Picture an arginine on a helix, with a long side chain, a positive charge, and two more arginines close by. That is the center of the site we're looking at, on the conjugal transfer protein TraA from Alphaproteobacteria, or possibly on one domain of it. Conjugation is how bacteria pass DNA directly from cell to cell. The binder is a nanobody, and every swap we'll discuss is made in the nanobody, never in the target.

Here is the target: MPEGRHIDPDVRDQRAARALALEEETRSDRALRADRFVEDWTRHARRAAAFDRNGERWRGDEVREAMTGMAKSLERDPQLESLLRNRVKELGIRSSGGASLSHDLQNWLGLSRGRGLGR

And here is the nanobody we start from: QVQLVESGGGLAKPGGSLRLSCVATGTTLSLNLVGWYRQAPGKDRELVAEITRFGSTDYADSVKGRFTISRDDAKNAVYLQMSDLKSEDTAVYYCNIFIINTEGPVFGFAEYWGQGTRVTVSS

Modelled complex:
């Protein structure tokens, strides 16, 4: 005789715990992606400055083109863009006038070209 | 006022070791991109090692496996442990901090350098 279906309470608890763990992993992944964006942006900016300093502006321009691609990718990633809007100063943006973050970052690239304050 | 002071350079024999130190004032190293560059006579300044604010490290191919960058947040210091030194490592080594963020009227980045510490590797 087929018995009526019932779920072992321990199995149900394990499923619930797994679901919560997956949600936390997804949240952590978004945070890590934002940190990685900031990290990569900073590394690229330094590399562009280094090429400019060595008289290799065209290589610096190649790096700035890659950074433009990073900025434009935010147009297709609203969750990442939203996280980064709380951290715009880490990306070199003082404030936004309502334009997209992609536009603000590209504008920053134009303002930062050839400018260094350190010795 | 940001200042970076390097120390630990000197004369070494091939296969030897040196530890370079860089202590910062006027900025927090752990919040920024920090690294070591070197400049040999007649050559451009080149990146040797860097450490990000998140602790990720990267190295020039020529020093991988021989040099280690590390950071001591309590002392606001960054180090370069140099092992298995070669004559090609002879250079002036510079500490560098790269800051993206402005509190002043200028947007962009700021970059600061130490005065350098000389490393000479000779047989």
């Amino acid at each position: 005789m087929p018995e009526g279906r019932h779920i072992d309470p321990d199995v149900r608890d394990q499923r619930a715990a797994r679901a919560l763990a997956l949600e936390e992993e997804t949240r952590s992944d978004r945070a890590l992606r934002a940190d990685r964006f900031v990290e990569d942006w900073t590394r690229h900016a330094r590399r562009a400055a280094a090429f400019d300093r060595n008289g290799e502006r065209w290589r610096g321009d190649e790096v700035r083109e890659a950074m433009t691609g990073m900025a434009k990718s935010l147009e297709r990633d609203p969750q990442l863009e939203s996280l980064l809007r709380n951290r715009v100063k880490e990306l070199g943006i003082r404030s936004s006038g309502g334009a997209s973050l992609s536009h603000d970052l590209q504008n920053w690239l134009g303002l930062s070209r050839g400018r260094g304050l350190g010795r | 006022q940001v200042q970076l002071v390097e120390s630990g350079g000197g004369l070494a024999k091939p296969g030897g070791s040196l530890r370079l130190s860089c202590v910062a004032t006027g900025t927090t190293l752990s919040l920024n991109l920090v690294g070591w560059y070197r400049q040999a006579p007649g050559k451009d300044r080149e990146l040797v090692a860097e450490i990000t604010r998140f602790g990720s490290t990267d190295y020039a191919d020529s020093v991988k496996g021989r040099f280690t960058i590390s950071r001591d947040d309590a002392k606001n210091a960054v180090y370069l442990q140099m092992s298995d030194l070669k004559s090609e490592d002879t250079a002036v080594y510079y500490c560098n901090i790269f800051i993206i963020n402005t509190e002043g009227p200028v947007f962009g980045f700021a970059e600061y350098w130490g005065q350098g510490t000389r490393v000479t590797v000779s047989s």

Numbers simply count along each chain, so they won't match the usual antibody schemes. Everything here, poses and verdicts alike, comes out of structure prediction; nobody has measured any of it.

The arginine I opened with is the target's R46, with R43 and R47 beside it. In the starting model, the binder's L33, Y37 and F98 lie against R46, E50 pairs its negative charge with R43 and R46, and N96 adds a hydrogen bond. Further along, the binder's third loop, CDR3, reaches toward the target's R94, W108 and R115. Each trial makes its swaps in the best design so far, which I'll call the parent sequence.

Trial 1 is E50L, in CDR2. The predicted effect is strongly negative. In the parent sequence, E50 forms salt bridges with the target's R43 and R46. With leucine there, the model can't settle on a placement for the residue. The likely reason is charge: leucine is greasy and neutral, so it offers two arginines nothing to pair with. E50 stays.

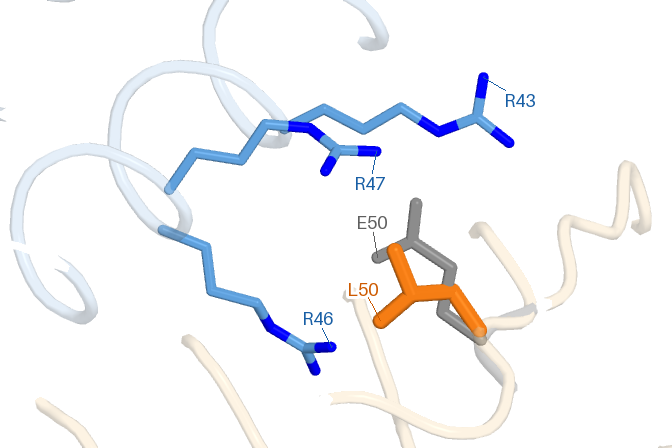
E50L, laid onto the earlier design's pose, with the old side chain in gray, the new one in orange, and the target's R43, R46 and R47 in blue. Only one of the repeated predictions is pictured each time, with dashes for its possible hydrogen bonds; the text follows the consensus of the predictions, so the two can differ.

Trial 2 is F98D, in CDR3, and its predicted effect is negative, by a wide margin. F98 lies against the target's T42, A45 and R46. The aspartate replacing it has no dependable position in the model. You might expect an acid to do well near R46, but it is small and charged, and it probably can't replace the broad greasy contact of the ring. The parent sequence is unchanged.

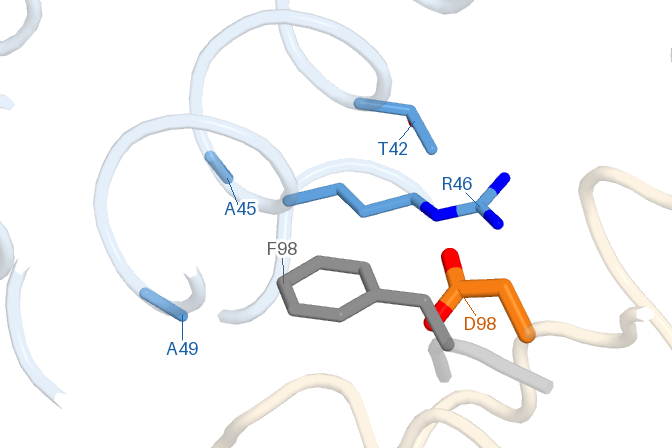
F98D beside the target's T42, A45, R46 and A49.

Trial 3 takes us further along CDR3, to F109L. Again a strongly negative effect is predicted. F109 touches the target's A49, S112, R115 and G116, and the leucine version isn't placed with any certainty. Leucine is still greasy, so what's missing is presumably the size and flatness of the aromatic ring. F109 is kept.

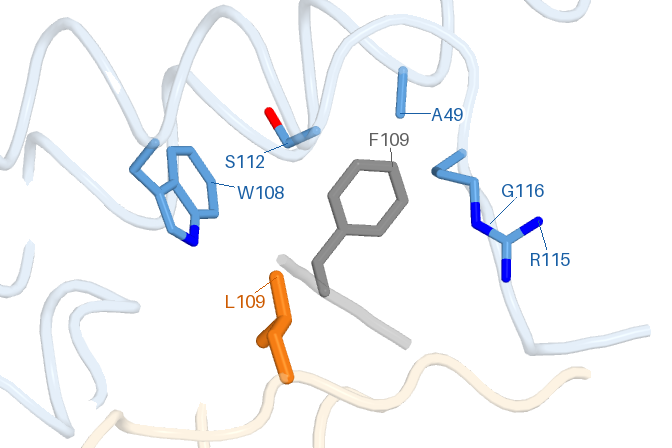
F109L, laid onto the earlier design's pose, with the target's A49, W108, S112, R115 and G116.

Trial 4 is next door: F107T. Here the predicted effect is positive. F107 rests on the target's R94 and L111. Threonine gives up that packing, and the backbone at 107 now hydrogen-bonds to the target's R115. My inference is that a small, partly polar side chain suits this charged edge better than a large greasy one. T107 enters the parent sequence.

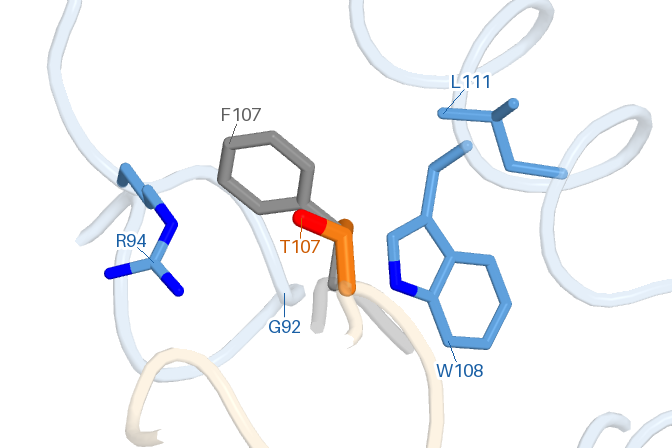
F107T near the target's G92, R94, W108 and L111.

Trial 5 moves to CDR1, with L33I. The predicted effect is negative, though not drastically so. Isoleucine still packs on the target's T42, R43 and R46, as leucine does, but the backbone hydrogen bond from position 33 to R46 is gone. Elsewhere, T107 picks up a hydrogen bond to the backbone of the target's G92, while F109 loses R115. These contacts don't fully explain the drop; isoleucine's different branching may simply fit less well. L33 remains.

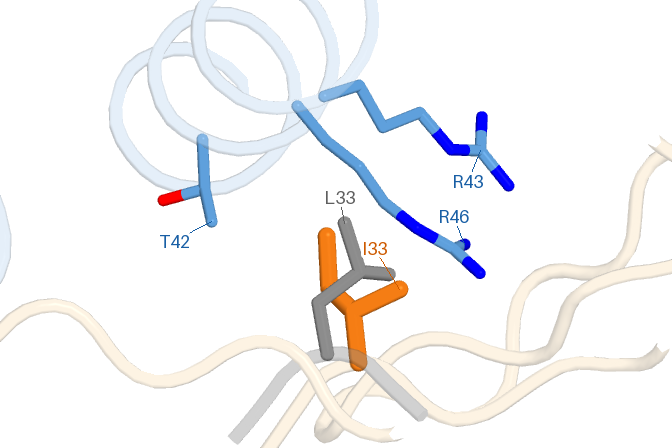
L33I against the target's T42, R43 and R46.

Trial 6 makes three swaps at once: E50D, F54I and F98Y. Taken together, their predicted effect is strongly negative. Before the change, E50 pairs with the target's R43 and R46, F54 packs on D35, V38 and E39, and F98 covers T42, A45 and R46. Afterward, none of the three new residues has a reliable position. Aspartate keeps the charge on a shorter side chain, which may reach the arginines less well, but this trial can't say which swap does the damage. None is carried forward.

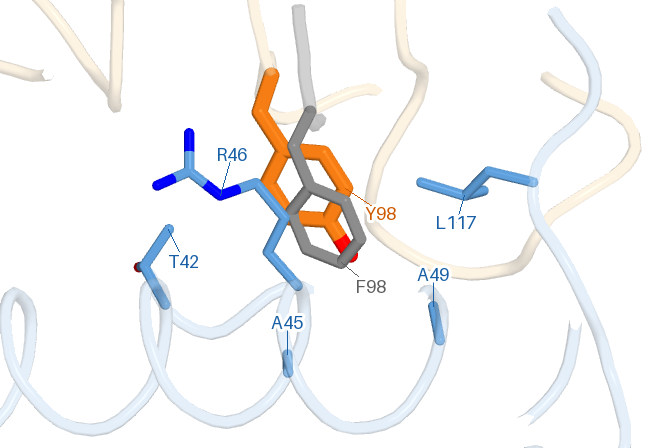
F98Y from the triple swap, with the target's T42, A45, R46, A49 and L117.

Trial 7 is V106G, in CDR3, and the model predicts a positive effect. V106 makes only marginal contact with the target's R115 and L117. With glycine, the backbone at 106 hydrogen-bonds to R115, and the backbone of the binder's G108 does the same with the target's W108. The binder's T102 lets go of G92 in exchange. Glycine is the most flexible residue, so it may let the loop settle more closely. G106 goes into the parent sequence.

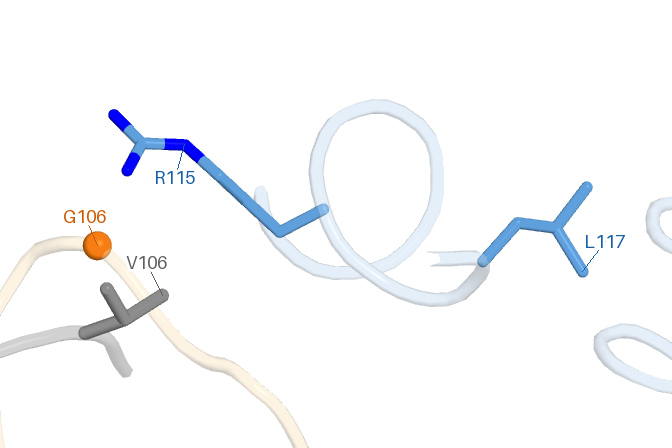
V106G near the target's R115 and L117.

Trial 8 combines L33D, F98L and G106R. The predicted effect is negative, and strongly. L33 and F98 had been packing around the target's R46, and G106 had its backbone bond to R115. In the new version, all three positions lose any trustworthy placement. One plausible problem is the arginine at 106, which puts positive charge near the target's positive R115, but the swaps came together and the blame can't be divided. The parent sequence stands.

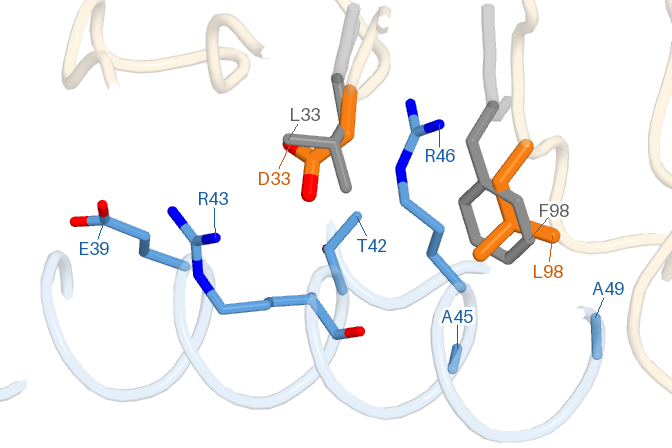
L33D and F98L from the triple swap, with the target's E39, T42, R43, A45, R46 and A49.

Trial 9 tests F98Y alone. For this single swap the predicted effect is strongly negative. F98 sits on the target's T42, A45 and R46, and the tyrosine can't be positioned with confidence. The two residues differ by one hydroxyl group, so the likely trouble is a polar group, with a little extra bulk, in a place that favors plain greasy packing. F98 stays.

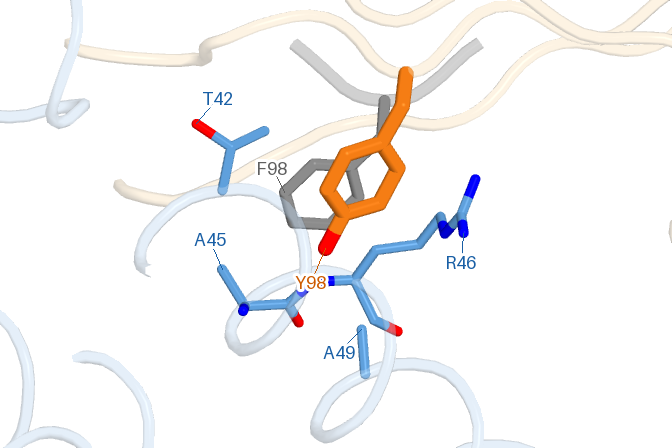
F98Y beside the target's T42, A45, R46 and A49.

Trial 10 returns to the other phenylalanine, with F109T. Its predicted effect is negative, again by a wide margin. F109 now packs on the target's A49, W108, S112 and G116; threonine keeps only W108. The backbones of T102 and G104 each gain a hydrogen bond to the target's R94, while G108 loses its bond to W108. The new bonds evidently don't make up for the lost ring, probably because threonine is too small to cover the same surface. F109 is retained.

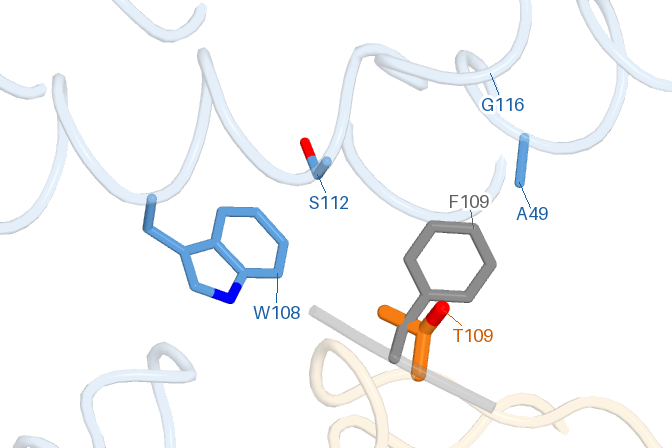
F109T with the target's A49, W108, S112 and G116.

Trial 11 is another triple, all in CDR3: I100P, G106I and A110I. Together they have a strongly positive predicted effect. I100 had packed on the target's T42, L91 and W108; P100 touches E90 instead. I106 packs on R115 in place of glycine's backbone bond. Position 110 has no lasting target contact before or after. T102 now rests on G92 and I93, though the backbone bonds of L33 to R46 and G108 to W108 disappear. Proline and isoleucine both restrict the backbone, so a steadier loop is a reasonable guess, but credit belongs to the set. All three join the parent sequence.

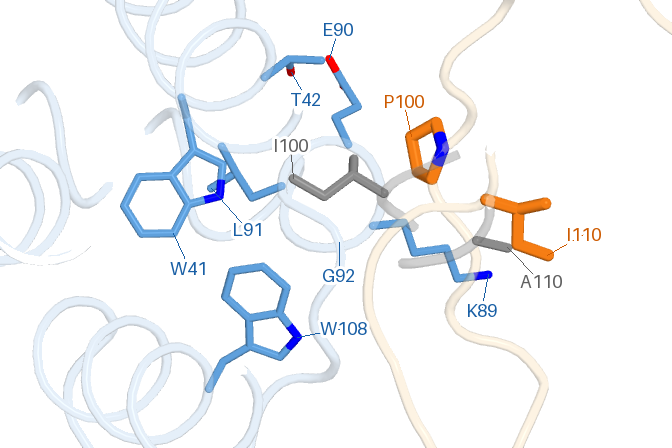
I100P and A110I with the target's W41, T42, K89, E90, L91, G92 and W108.

Trial 12 repeats F109L in this new setting, and the predicted effect is strongly negative here too. F109 has shifted, and now packs on the target's A45, L91, G92 and W108. Leucine ends up without a clear position. As before, a smaller, non-aromatic side chain probably fills the space poorly. The parent sequence keeps its phenylalanine.

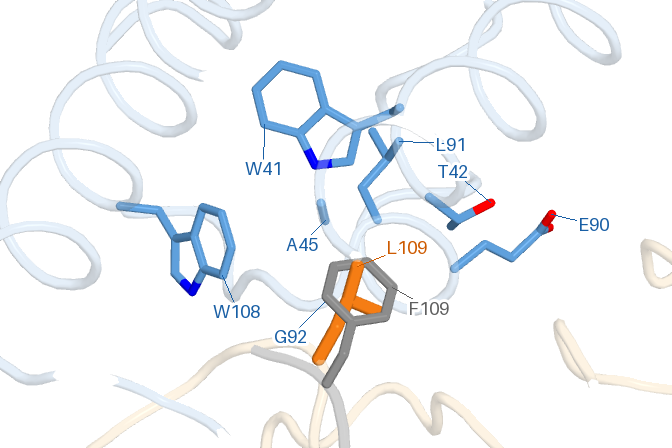
F109L with the target's W41, T42, A45, E90, L91, G92 and W108.

Trial 13 is F109S. A strongly negative effect is predicted. The same four target residues, A45, L91, G92 and W108, lose their aromatic partner, and the model is unsure where the serine goes. Serine is small and polar, so it likely leaves this greasy surface uncovered. The swap is dropped.

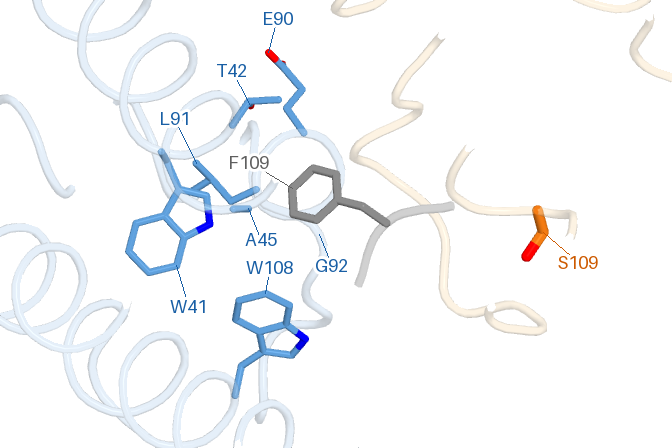
F109S, laid onto the earlier design's pose, with the target's W41, T42, A45, E90, L91, G92 and W108.

Trial 14 goes back to CDR1, with L33Q. The predicted effect is negative, to a moderate degree. On paper glutamine looks good: it still packs on the target's T42, R43 and R46, and its side chain adds a hydrogen bond to the backbone of R43. But E50 and T52 both lose their packing on R43. Perhaps burying a polar side chain costs more than the new bond returns. L33 stays.

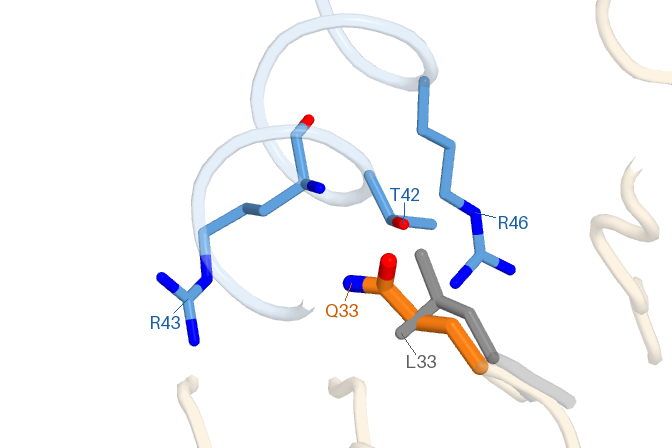
L33Q against the target's T42, R43 and R46.

Trial 15 is T52N, in CDR2. The predicted effect is neutral, neither positive nor negative to any useful degree. T52 hydrogen-bonds to the target's E39 and packs on E39 and R43; asparagine keeps only the packing on E39. Meanwhile F109 gains contact with W41 and T42, which may balance the loss. With no clear gain, T52 is kept.

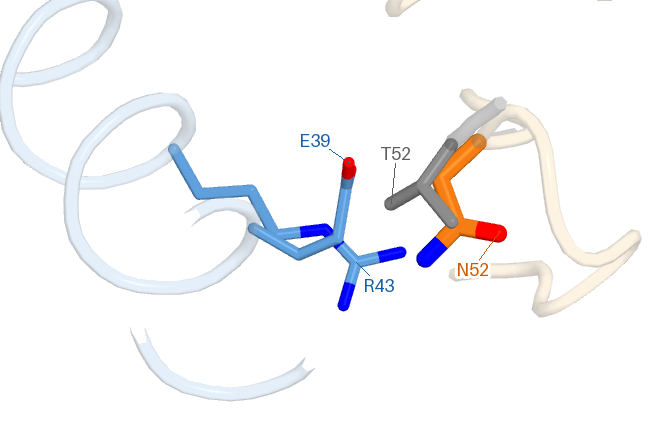
T52N beside the target's E39 and R43.

That closes the trials, so we can name the overall best: the design from trial 11, predicted to be far better than the start. It differs from the starting nanobody at four positions, with P100, I106, T107 and I110.

The final sequence reads: QVQLVESGGGLAKPGGSLRLSCVATGTTLSLNLVGWYRQAPGKDRELVAEITRFGSTDYADSVKGRFTISRDDAKNAVYLQMSDLKSEDTAVYYCNIFIPNTEGPITGFIEYWGQGTRVTVSS

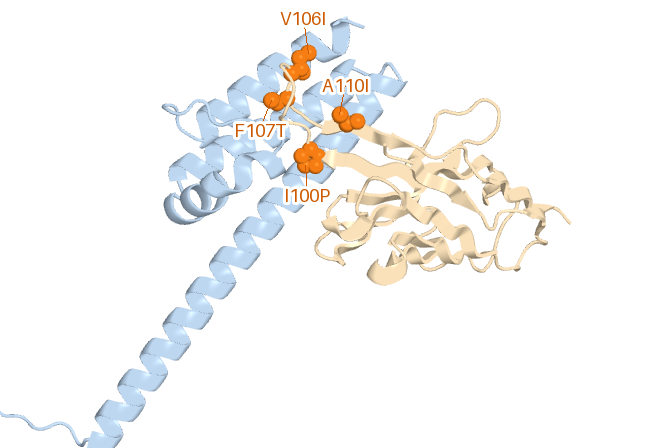
The whole final complex, with the target in pale blue, the binder in pale orange, and the side chains that differ from the start as orange spheres.

So what does this target want from a binder? The predictions favor a negative charge at position 50, facing the target's R43, R46 and R47. Glutamate does this well; aspartate was tried only alongside other swaps, so it remains an open question.

They favor phenylalanine at 98, over T42, A45 and R46, where even tyrosine is predicted to do badly. They favor phenylalanine at 109 too, against A45, L91, G92 and W108. Leucine, threonine and serine all fall well short there, and other aromatics are untested.

At 33, leucine is preferred to isoleucine or glutamine. Position 52 is more forgiving: threonine and asparagine come out level. At 107, near R94, small and partly polar is favored over large and aromatic.

Be more careful with 100, 106 and 110. Proline and the two isoleucines helped as a set, and glycine at 106 had already improved on valine, so no single rule covers that position.

What to avoid, then, is removing the acid at 50, or trimming or adding polarity to the two phenylalanines. Be wary as well of new positive charge near the target's arginines, though that caution rests on general chemistry and one mixed trial. And a new hydrogen bond is not enough by itself: L33Q gained one and was still predicted to be worse.